Side-chain edits to a nanobody against a Symbiopectobacterium PAS fold-4 protein

A surface of loops, helices and strands that mixes charged and nonpolar side chains poses a chemical problem: a binder must cover the nonpolar groups without leaving buried polar groups unpaired. Here the surface belongs to a PAS fold-4 domain-containing protein from an unclassified Symbiopectobacterium, and the binder is a 120-residue nanobody (VHH). All structures and effects on binding are computed, so they are plausible estimates rather than measurements.

Target sequence: MADFKGDMCVAADFSRAISLIENLDEPWGIKDAESRHVYLNLAARRYTNTPKNFSVEGRHDIEFPTAWHELYLDLIKHDQDTMSSKKSVSVFEVHCWNGNDKPIAYISTKIPTYDDFNKCIGILWDAKPACCIHPILKSLNKSNYEITSTGIGLVTEKELEVI

Starting nanobody: QVQLQESGGGLVQAGGSLRLSCAASGSTSNILFMGWYRQAPGKQRELLASIVSSGYINYADSVKDRFTISRDNAKNTVYLQINSLKPEDTAVYYCNSVAPRSPLDFASYWGQGTQVTVSS

A model of the two together, with the target as the first chain:
Amino acid sequence: MADFKGDMCVAADFSRAISLIENLDEPWGIKDAESRHVYLNLAARRYTNTPKNFSVEGRHDIEFPTAWHELYLDLIKHDQDTMSSKKSVSVFEVHCWNGNDKPIAYISTKIPTYDDFNKCIGILWDAKPACCIHPILKSLNKSNYEITSTGIGLVTEKELEVI
Amino acid sequence: QVQLQESGGGLVQAGGSLRLSCAASGSTSNILFMGWYRQAPGKQRELLASIVSSGYINYADSVKDRFTISRDNAKNTVYLQINSLKPEDTAVYYCNSVAPRSPLDFASYWGQGTQVTVSS
């Protein structure tokens, strides 16, 4: 009974979203309004290189046992921007995804999720390969040079448009 | 909201060891990350070792054979054991923590640092 409110909040708010994404082949995940993970589908666990025995529920990005946890501030900013804008927000995520030893770029799109009272309760995210993006980033040198000078990070759609 | 106090630095001969301590006080129950950094004169601050709230520990490759991080939850204290010290380890060593300040505002807190000097 003590878990009823917590279970009802998670089950009522996210259970349908989990059902939709759990069997998709692409990485999909759910974070709550405080940027804590709720769920990662199997492809998302591979994308984030999350060990199968690591429980993600309730964890912030910085708690993950992977090198990309260093991006936690950028990832939280993406979550905040998504929830504040009330629209989908896409960024390029550059890091050693899928357990690779070299950085690779993915496009991550987040959308806000709402309860029955129109209160934002979190975000739903995906990630898709951006393997052909390198020529585009090179042609947009000024903006992307500053953002990608470290070789790791997030690049917003707006930052790509400035060139 | 979180205050950090480092101790345990000092002068030591090459090959020696020190144990650094970082005591956390204030709003410590929501700390997500504790890390040790160092900064030598003219160098950028570098992350050496960290422990997250789940207990996972990470080390920089440059130090993982010689440095060990540990935590005493009862004392809200994180330790860095630094062994086989070399003159190039001479730096100010800083403790860092990350905790939420408000629901989507994560704050980084730093101690004042403790000097480690390794003589040849």
């Amino acid at each position: 009974m003590a878990d009823f409110k917590g279970d009802m909040c998670v089950a009522a708010d996210f259970s349908r979203a989990i059902s939709l994404i759990e069997n998709l082949d692409e990485p999909w995940g759910i974070k709550d309004a405080e940027s804590r993970h709720v769920y990662l589908n199997l492809a998302a666990r591979r994308y984030t290189n999350t060990p199968k025995n690591f429980s993600v529920e309730g964890r912030h990005d910085i708690e993950f046992p992977t090198a990309w946890h260093e991006l936690y501030l950028d990832l939280i900013k993406h979550d905040q921007d998504t929830m504040s804008s009330k629209k989908s927000v896409s960024v390029f995520e550059v890091h050693c995804w899928n357990g690779n030893d070299k950085p690779i770029a993915y496009i991550s799109t987040k959308i806000p999720t709402y309860d029955d009272f129109n209160k934002c309760i979190g975000i739903l995210w995906d990630a898709k390969p951006a393997c052909c993006i390198h020529p585009i980033l090179k042609s947009l040198n000024k903006s992307n040079y500053e953002i990608t000078s470290t070789g790791i990070g997030l690049v917003t759609e707006k930052e790509l448009e400035v060139i | 909201q979180v205050q950090l106090q480092e101790s345990g630095g000092g002068l030591v001969q090459a090959g020696g060891s020190l144990r650094l301590s970082c005591a956390a006080s204030g709003s410590t129950s929501n700390i997500l990350f504790m890390g040790w950094y160092r900064q030598a004169p003219g160098k950028q601050r570098e992350l050496l070792a960290s422990i997250v709230s789940s207990g996972y520990i990470n080390y920089a490759d440059s130090v993982k054979d010689r440095f060990t991080i540990s935590r005493d939850n009862a004392k809200n204290t994180v330790y860095l054991q630094i062994n086989s010290l070399k003159p190039e380890d001479t730096a100010v060593y800083y403790c860092n923590s990350v905790a939420p300040r408000s629901p989507l505002d994560f704050a980084s807190y730093w101690g004042q640092g403790t000097q480690v000097t390794v003589s040849s």

Residues are numbered sequentially along each chain, not by an antibody scheme. CDR1, CDR2 and CDR3 are the binder's variable loops, and each trial edits the best design so far.

(1) Applied to the starting design, L104K in CDR3 is predicted to disfavor binding. A branched hydrocarbon side chain gives way to a flexible, positively charged one. Neither design can be placed reliably on the target, so no contact explains the result, and L104 stays.

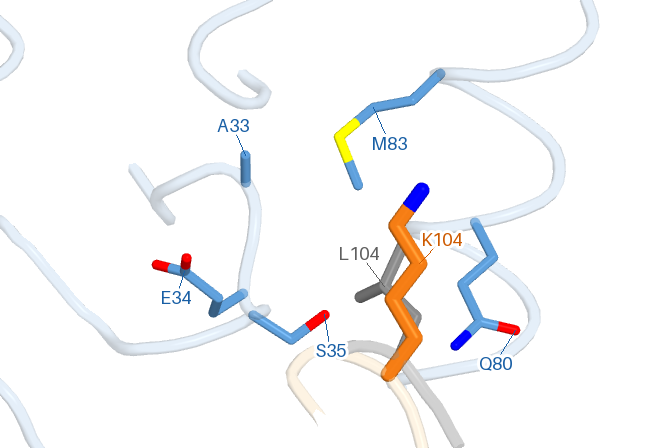
Binder edit L104K near target E34, Q80 and M83, with the old side chain gray, the new one orange and target residues blue. Here and below, any dashes link polar atoms that lie close in one sampled model; the description keeps to bonds found in a majority of the models.

(2) For binding to the target, F33M/S54N/Y56V is predicted to be detrimental. The edits remove aromatic rings from CDR1 (position 33) and CDR2 (56) and exchange a CDR2 hydroxyl for an amide (54). The binding geometry remains uncertain and no single edit can be blamed. All three are dropped.

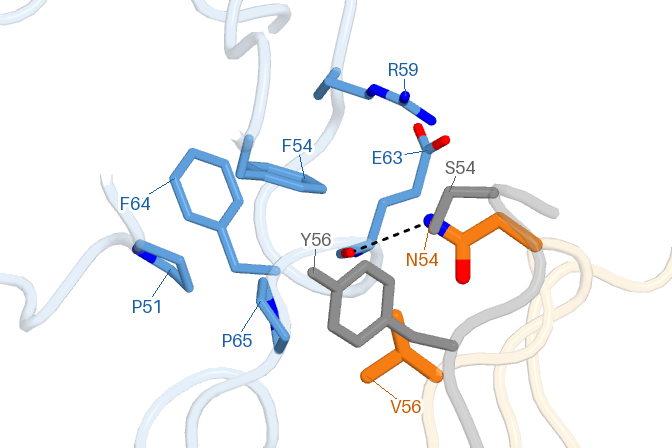
Binder edits Y56V and S54N, with target P51, F54, R59 and P65.

(3) The V98L variant is expected to bind more weakly than the best design so far. Leucine adds a carbon at the base of CDR3 while keeping the position nonpolar. Without a dependable model of either complex, the cause is unresolved, and V98 is retained.

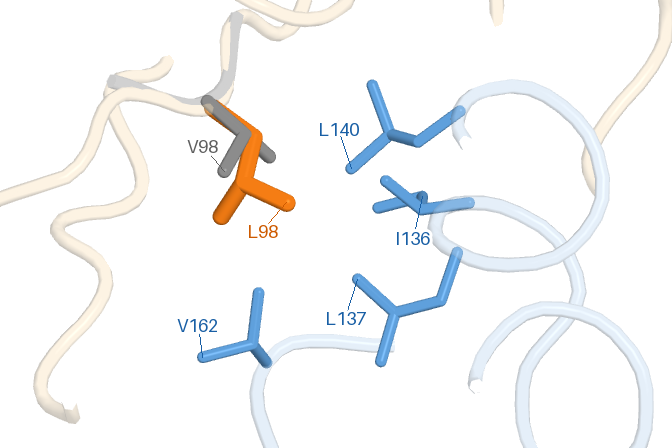
Binder edit V98L, with the earlier binder superimposed on the variant's pose beside target I136, L137, L140 and V162.

(4) V52Y/F106Y is evaluated for its effect on binding, and the computed verdict is unfavorable. CDR2 gains a bulky phenol at 52, and the CDR3 ring at 106 gains a hydroxyl. There are still no trustworthy contacts to interpret, and the starting design stands.

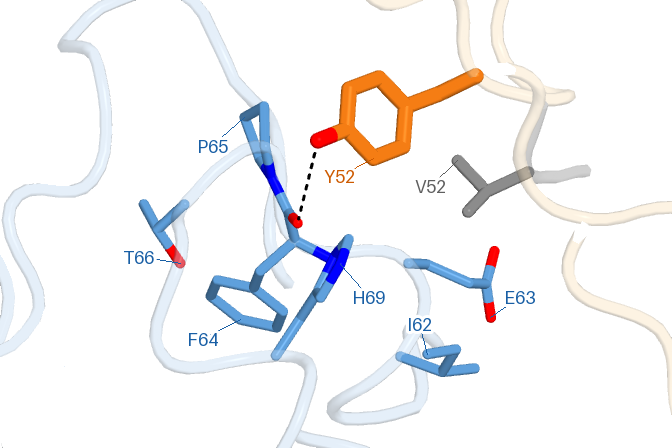
Binder edit V52Y, with target I62, E63, F64, P65 and H69.

(5) If L32H/F33M/Y56F is applied, binding is predicted to go down. In CDR1, position 32 becomes more polar and 33 loses its ring, while CDR2 position 56 loses its hydroxyl. F33M also appears in trial 2, but it is never tested alone and the binder's placement is unsettled, so its role is unknown. The edits are discarded.

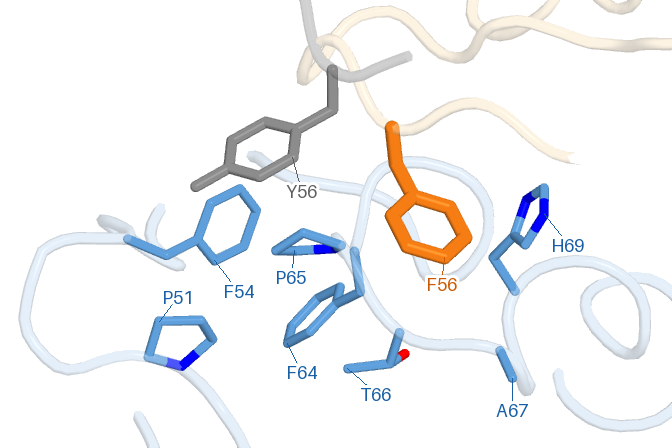
Binder edit Y56F, with target P51, F54, F64 and P65.

(6) For this binder, P103V is modelled as roughly binding-neutral. Replacing proline should loosen the CDR3 backbone, but neither version has a well-defined position on the target. P103 stays.

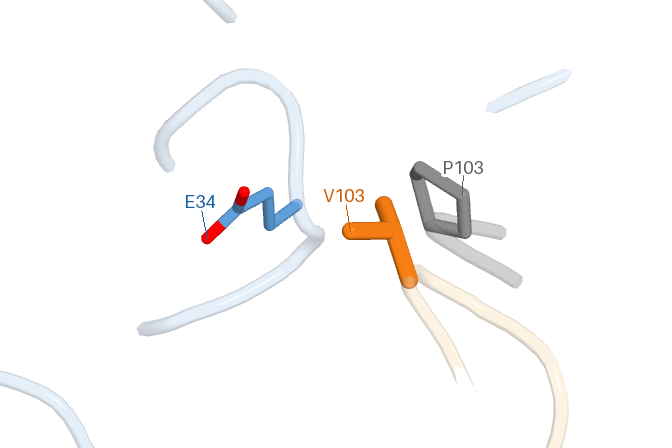
Binder edit P103V beside target E34.

(7) Applied to the best design so far, F33R/N58F/L104I is predicted to favor binding. A credible complex emerges for the first time. In CDR1, R33 lies against target I62 and H69 and forms a hydrogen bond to the histidine. In CDR2, F58 covers target P65, T66 and A67, while I104 in CDR3 meets target E34 and Q80. Arginine plausibly suits its site because it offers both a hydrocarbon stem for packing and a polar tip, which phenylalanine lacks. This trial cannot apportion the credit, and all three edits are carried forward.

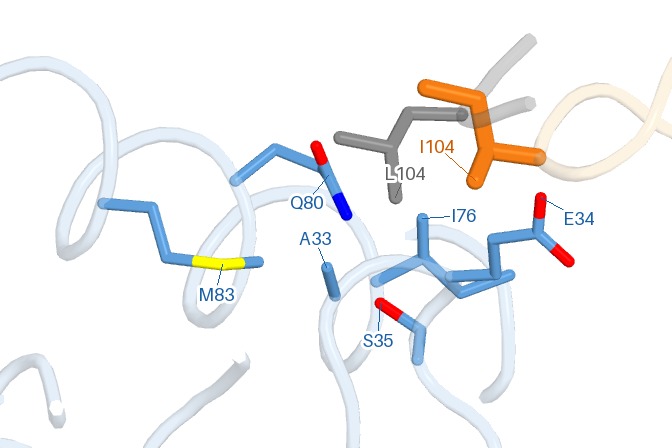
Binder edit L104I, with target E34, I76, Q80 and M83.

(8) For binding to the target, L32F/Y56K/F106Y is predicted to be strongly detrimental. Beforehand, binder L32 touches target I62, binder Y56 rests on target F54 and P65, and binder F106 sits among target H60, Y72 and I76. Afterwards the complex can no longer be modelled with confidence. Added bulk at 32, a charge replacing the ring at 56 or a buried hydroxyl at 106 could each disturb this largely nonpolar packing. None is kept.

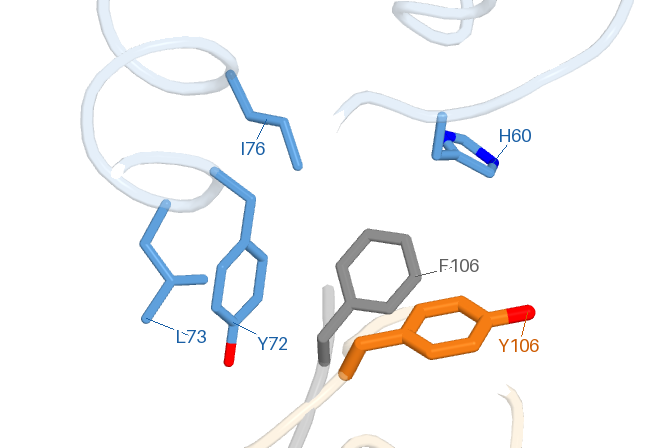
Binder edit F106Y, with the variant superimposed on the earlier pose beside target H60, Y72, L73 and I76.

(9) The V52I/R101L variant is expected to bind more tightly than the best design so far. Binder position 52 contacts target E63 as either valine or isoleucine, and CDR3 position 101 makes no persistent contact in either form. The contacts therefore do not explain the gain or show which edit supplies it. Both are carried forward.

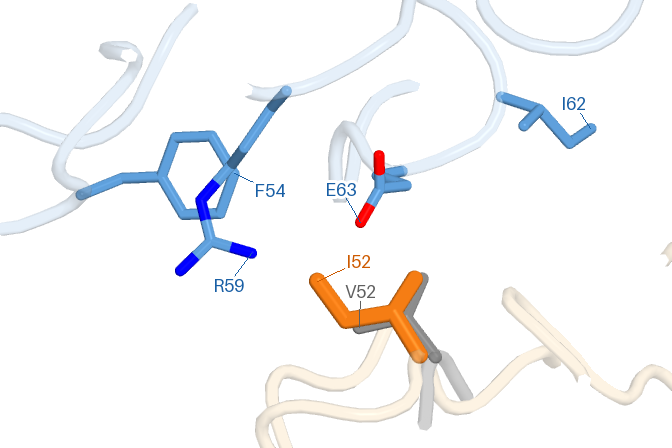
Binder edit V52I, with target F54, R59, I62 and E63.

(10) For R33Y/I52V, the computed verdict is strongly unfavorable. Binder R33 had packed against target I62 and hydrogen-bonded to target H69, and binder I52 had touched target E63, but the variant has no reliable placement. Valine at 52 is compatible with a defined complex in trial 7, so the change at 33 is the likelier cause, although it is not isolated. R33 and I52 stay.

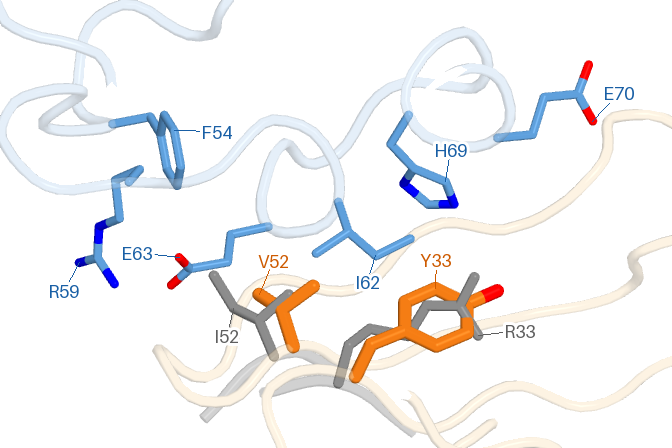
Binder edits R33Y and I52V, with target I62, E63, H69 and E70.

(11) If P100E is applied, binding is predicted to go up. The CDR3 proline has no lasting contact with the target, whereas glutamate forms a salt bridge with target R36 and a hydrogen bond to target H60. The gain probably comes from giving these side chains a complementary carboxylate, though a freer backbone may also contribute. E100 is adopted.

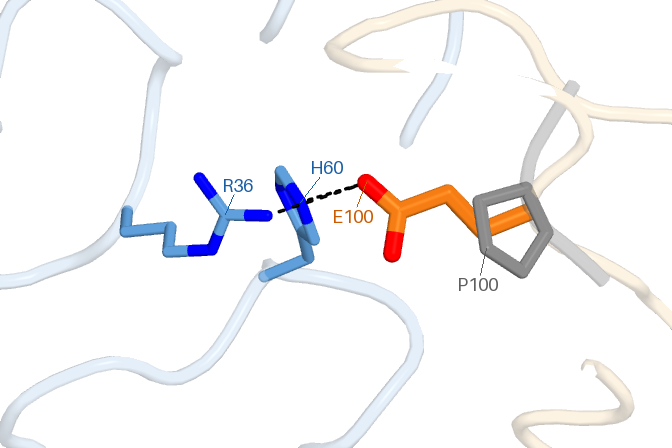
Binder edit P100E, with target R36 and H60.

(12) For this binder, M34T is predicted to help binding. Neither residue at this CDR1 position engages the target consistently, so the contacts offer no explanation. This side chain usually points into a nanobody's core, and an indirect effect on the loop bearing R33 is conceivable. T34 is kept.

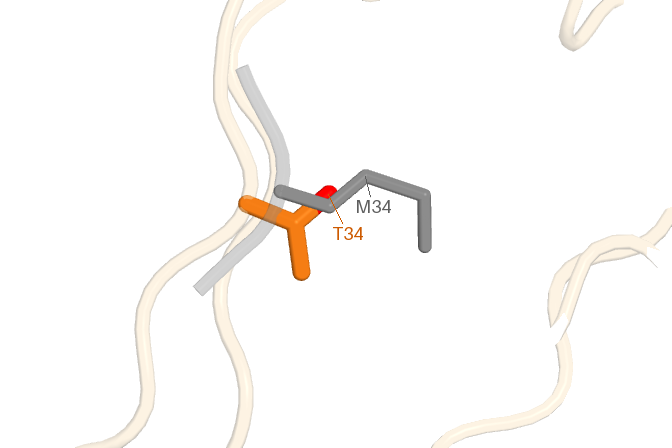
Binder edit M34T, with no target residue near enough to draw.

(13) Applied to the best design so far, I57T is computed to be about neutral for binding. Both side chains at this CDR2 position only graze target P65, which may be why the change in size and polarity matters little. I57 stays.

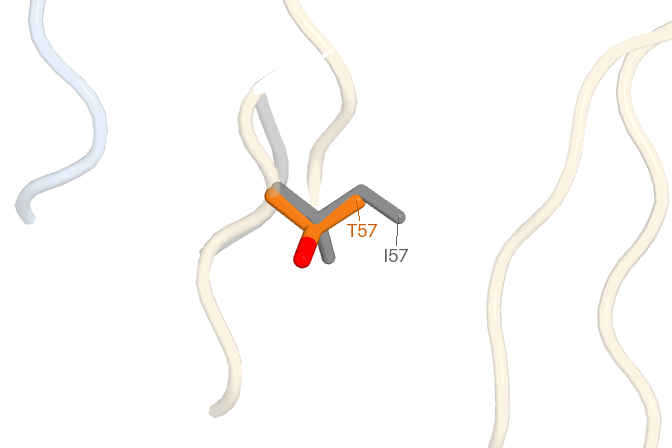
Binder edit I57T, with no target residue close enough to show.

(14) For binding to the target, F58N is predicted to be strongly detrimental. Asparagine still meets target P65 and T66 but loses the ring's contact with target A67. Nearby, binder Y56 loses its hydrogen bond to the backbone of target N53. This reversal isolates one edit from trial 7 and suggests that the ring both covers the target surface and helps position CDR2. F58 is retained.

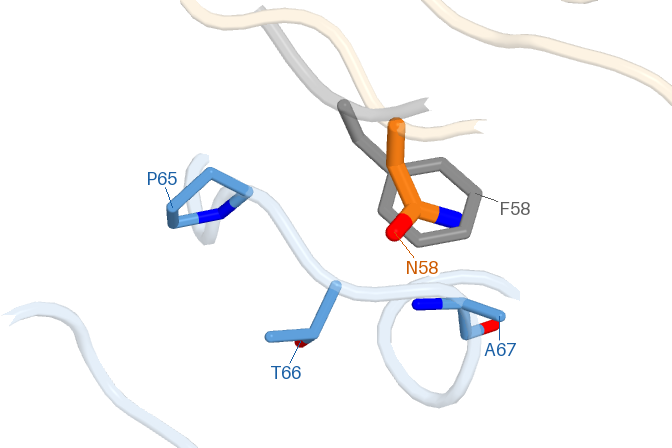
Binder edit F58N, with target P65, T66 and A67.

(15) The I52Q variant is expected to bind more tightly than the best design so far. Isoleucine rests against target F54 and E63. Glutamine gives up the F54 contact, but hydrogen-bonds to the backbone of target I62 and E63 and lies along target E63, F64 and P65. Its flexible amide seems to satisfy backbone groups that valine and isoleucine cannot. The bulkier tyrosine of trial 4, tried only with another edit, offers no clean comparison. Q52 is adopted.

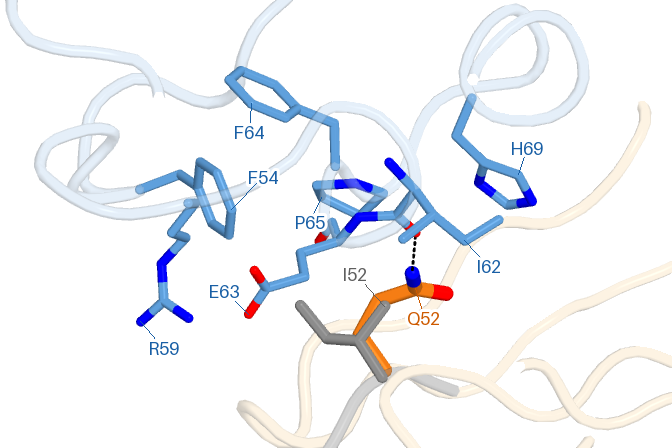
Binder edit I52Q, with target F54, I62, E63, F64 and P65.

The best design overall comes from trial 15 and carries F33R/M34T/V52Q/N58F/P100E/R101L/L104I. It is predicted to bind far better than the starting nanobody, and its interface is modelled with confidence.

Final nanobody: QVQLQESGGGLVQAGGSLRLSCAASGSTSNILRTGWYRQAPGKQRELLASIQSSGYIFYADSVKDRFTISRDNAKNTVYLQINSLKPEDTAVYYCNSVAELSPIDFASYWGQGTQVTVSS

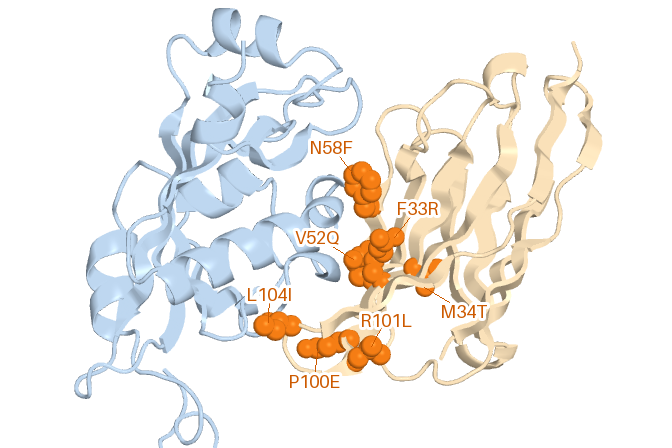
The final complex, with the target pale blue, the binder pale orange and side chains that differ from the start shown as orange spheres.

The predictions favor a binder that combines aromatic packing with well-placed polar groups. Single edits give the clearest support for phenylalanine at 58 over target P65 to A67, glutamine at 52 against the backbone of target I62 and E63, and glutamate at 100 facing target R36 and H60. Threonine at 34 is also favored, without a steady contact. Combined edits support, less directly, arginine at 33 against target I62 and H69, isoleucine at 104 against target E34 and Q80, and retention of binder L32, Y56 and F106. The interface is completed by binder V98 on target I62 and Y72, binder P103 on target E34, and the untested framework residues Y37 and L47 on target E70.

The predictions argue most strongly against asparagine at 58 and the combinations R33Y/I52V and L32F/Y56K/F106Y. Lysine at 104 and leucine at 98 are also disfavored, though only in designs whose placement on the target is uncertain.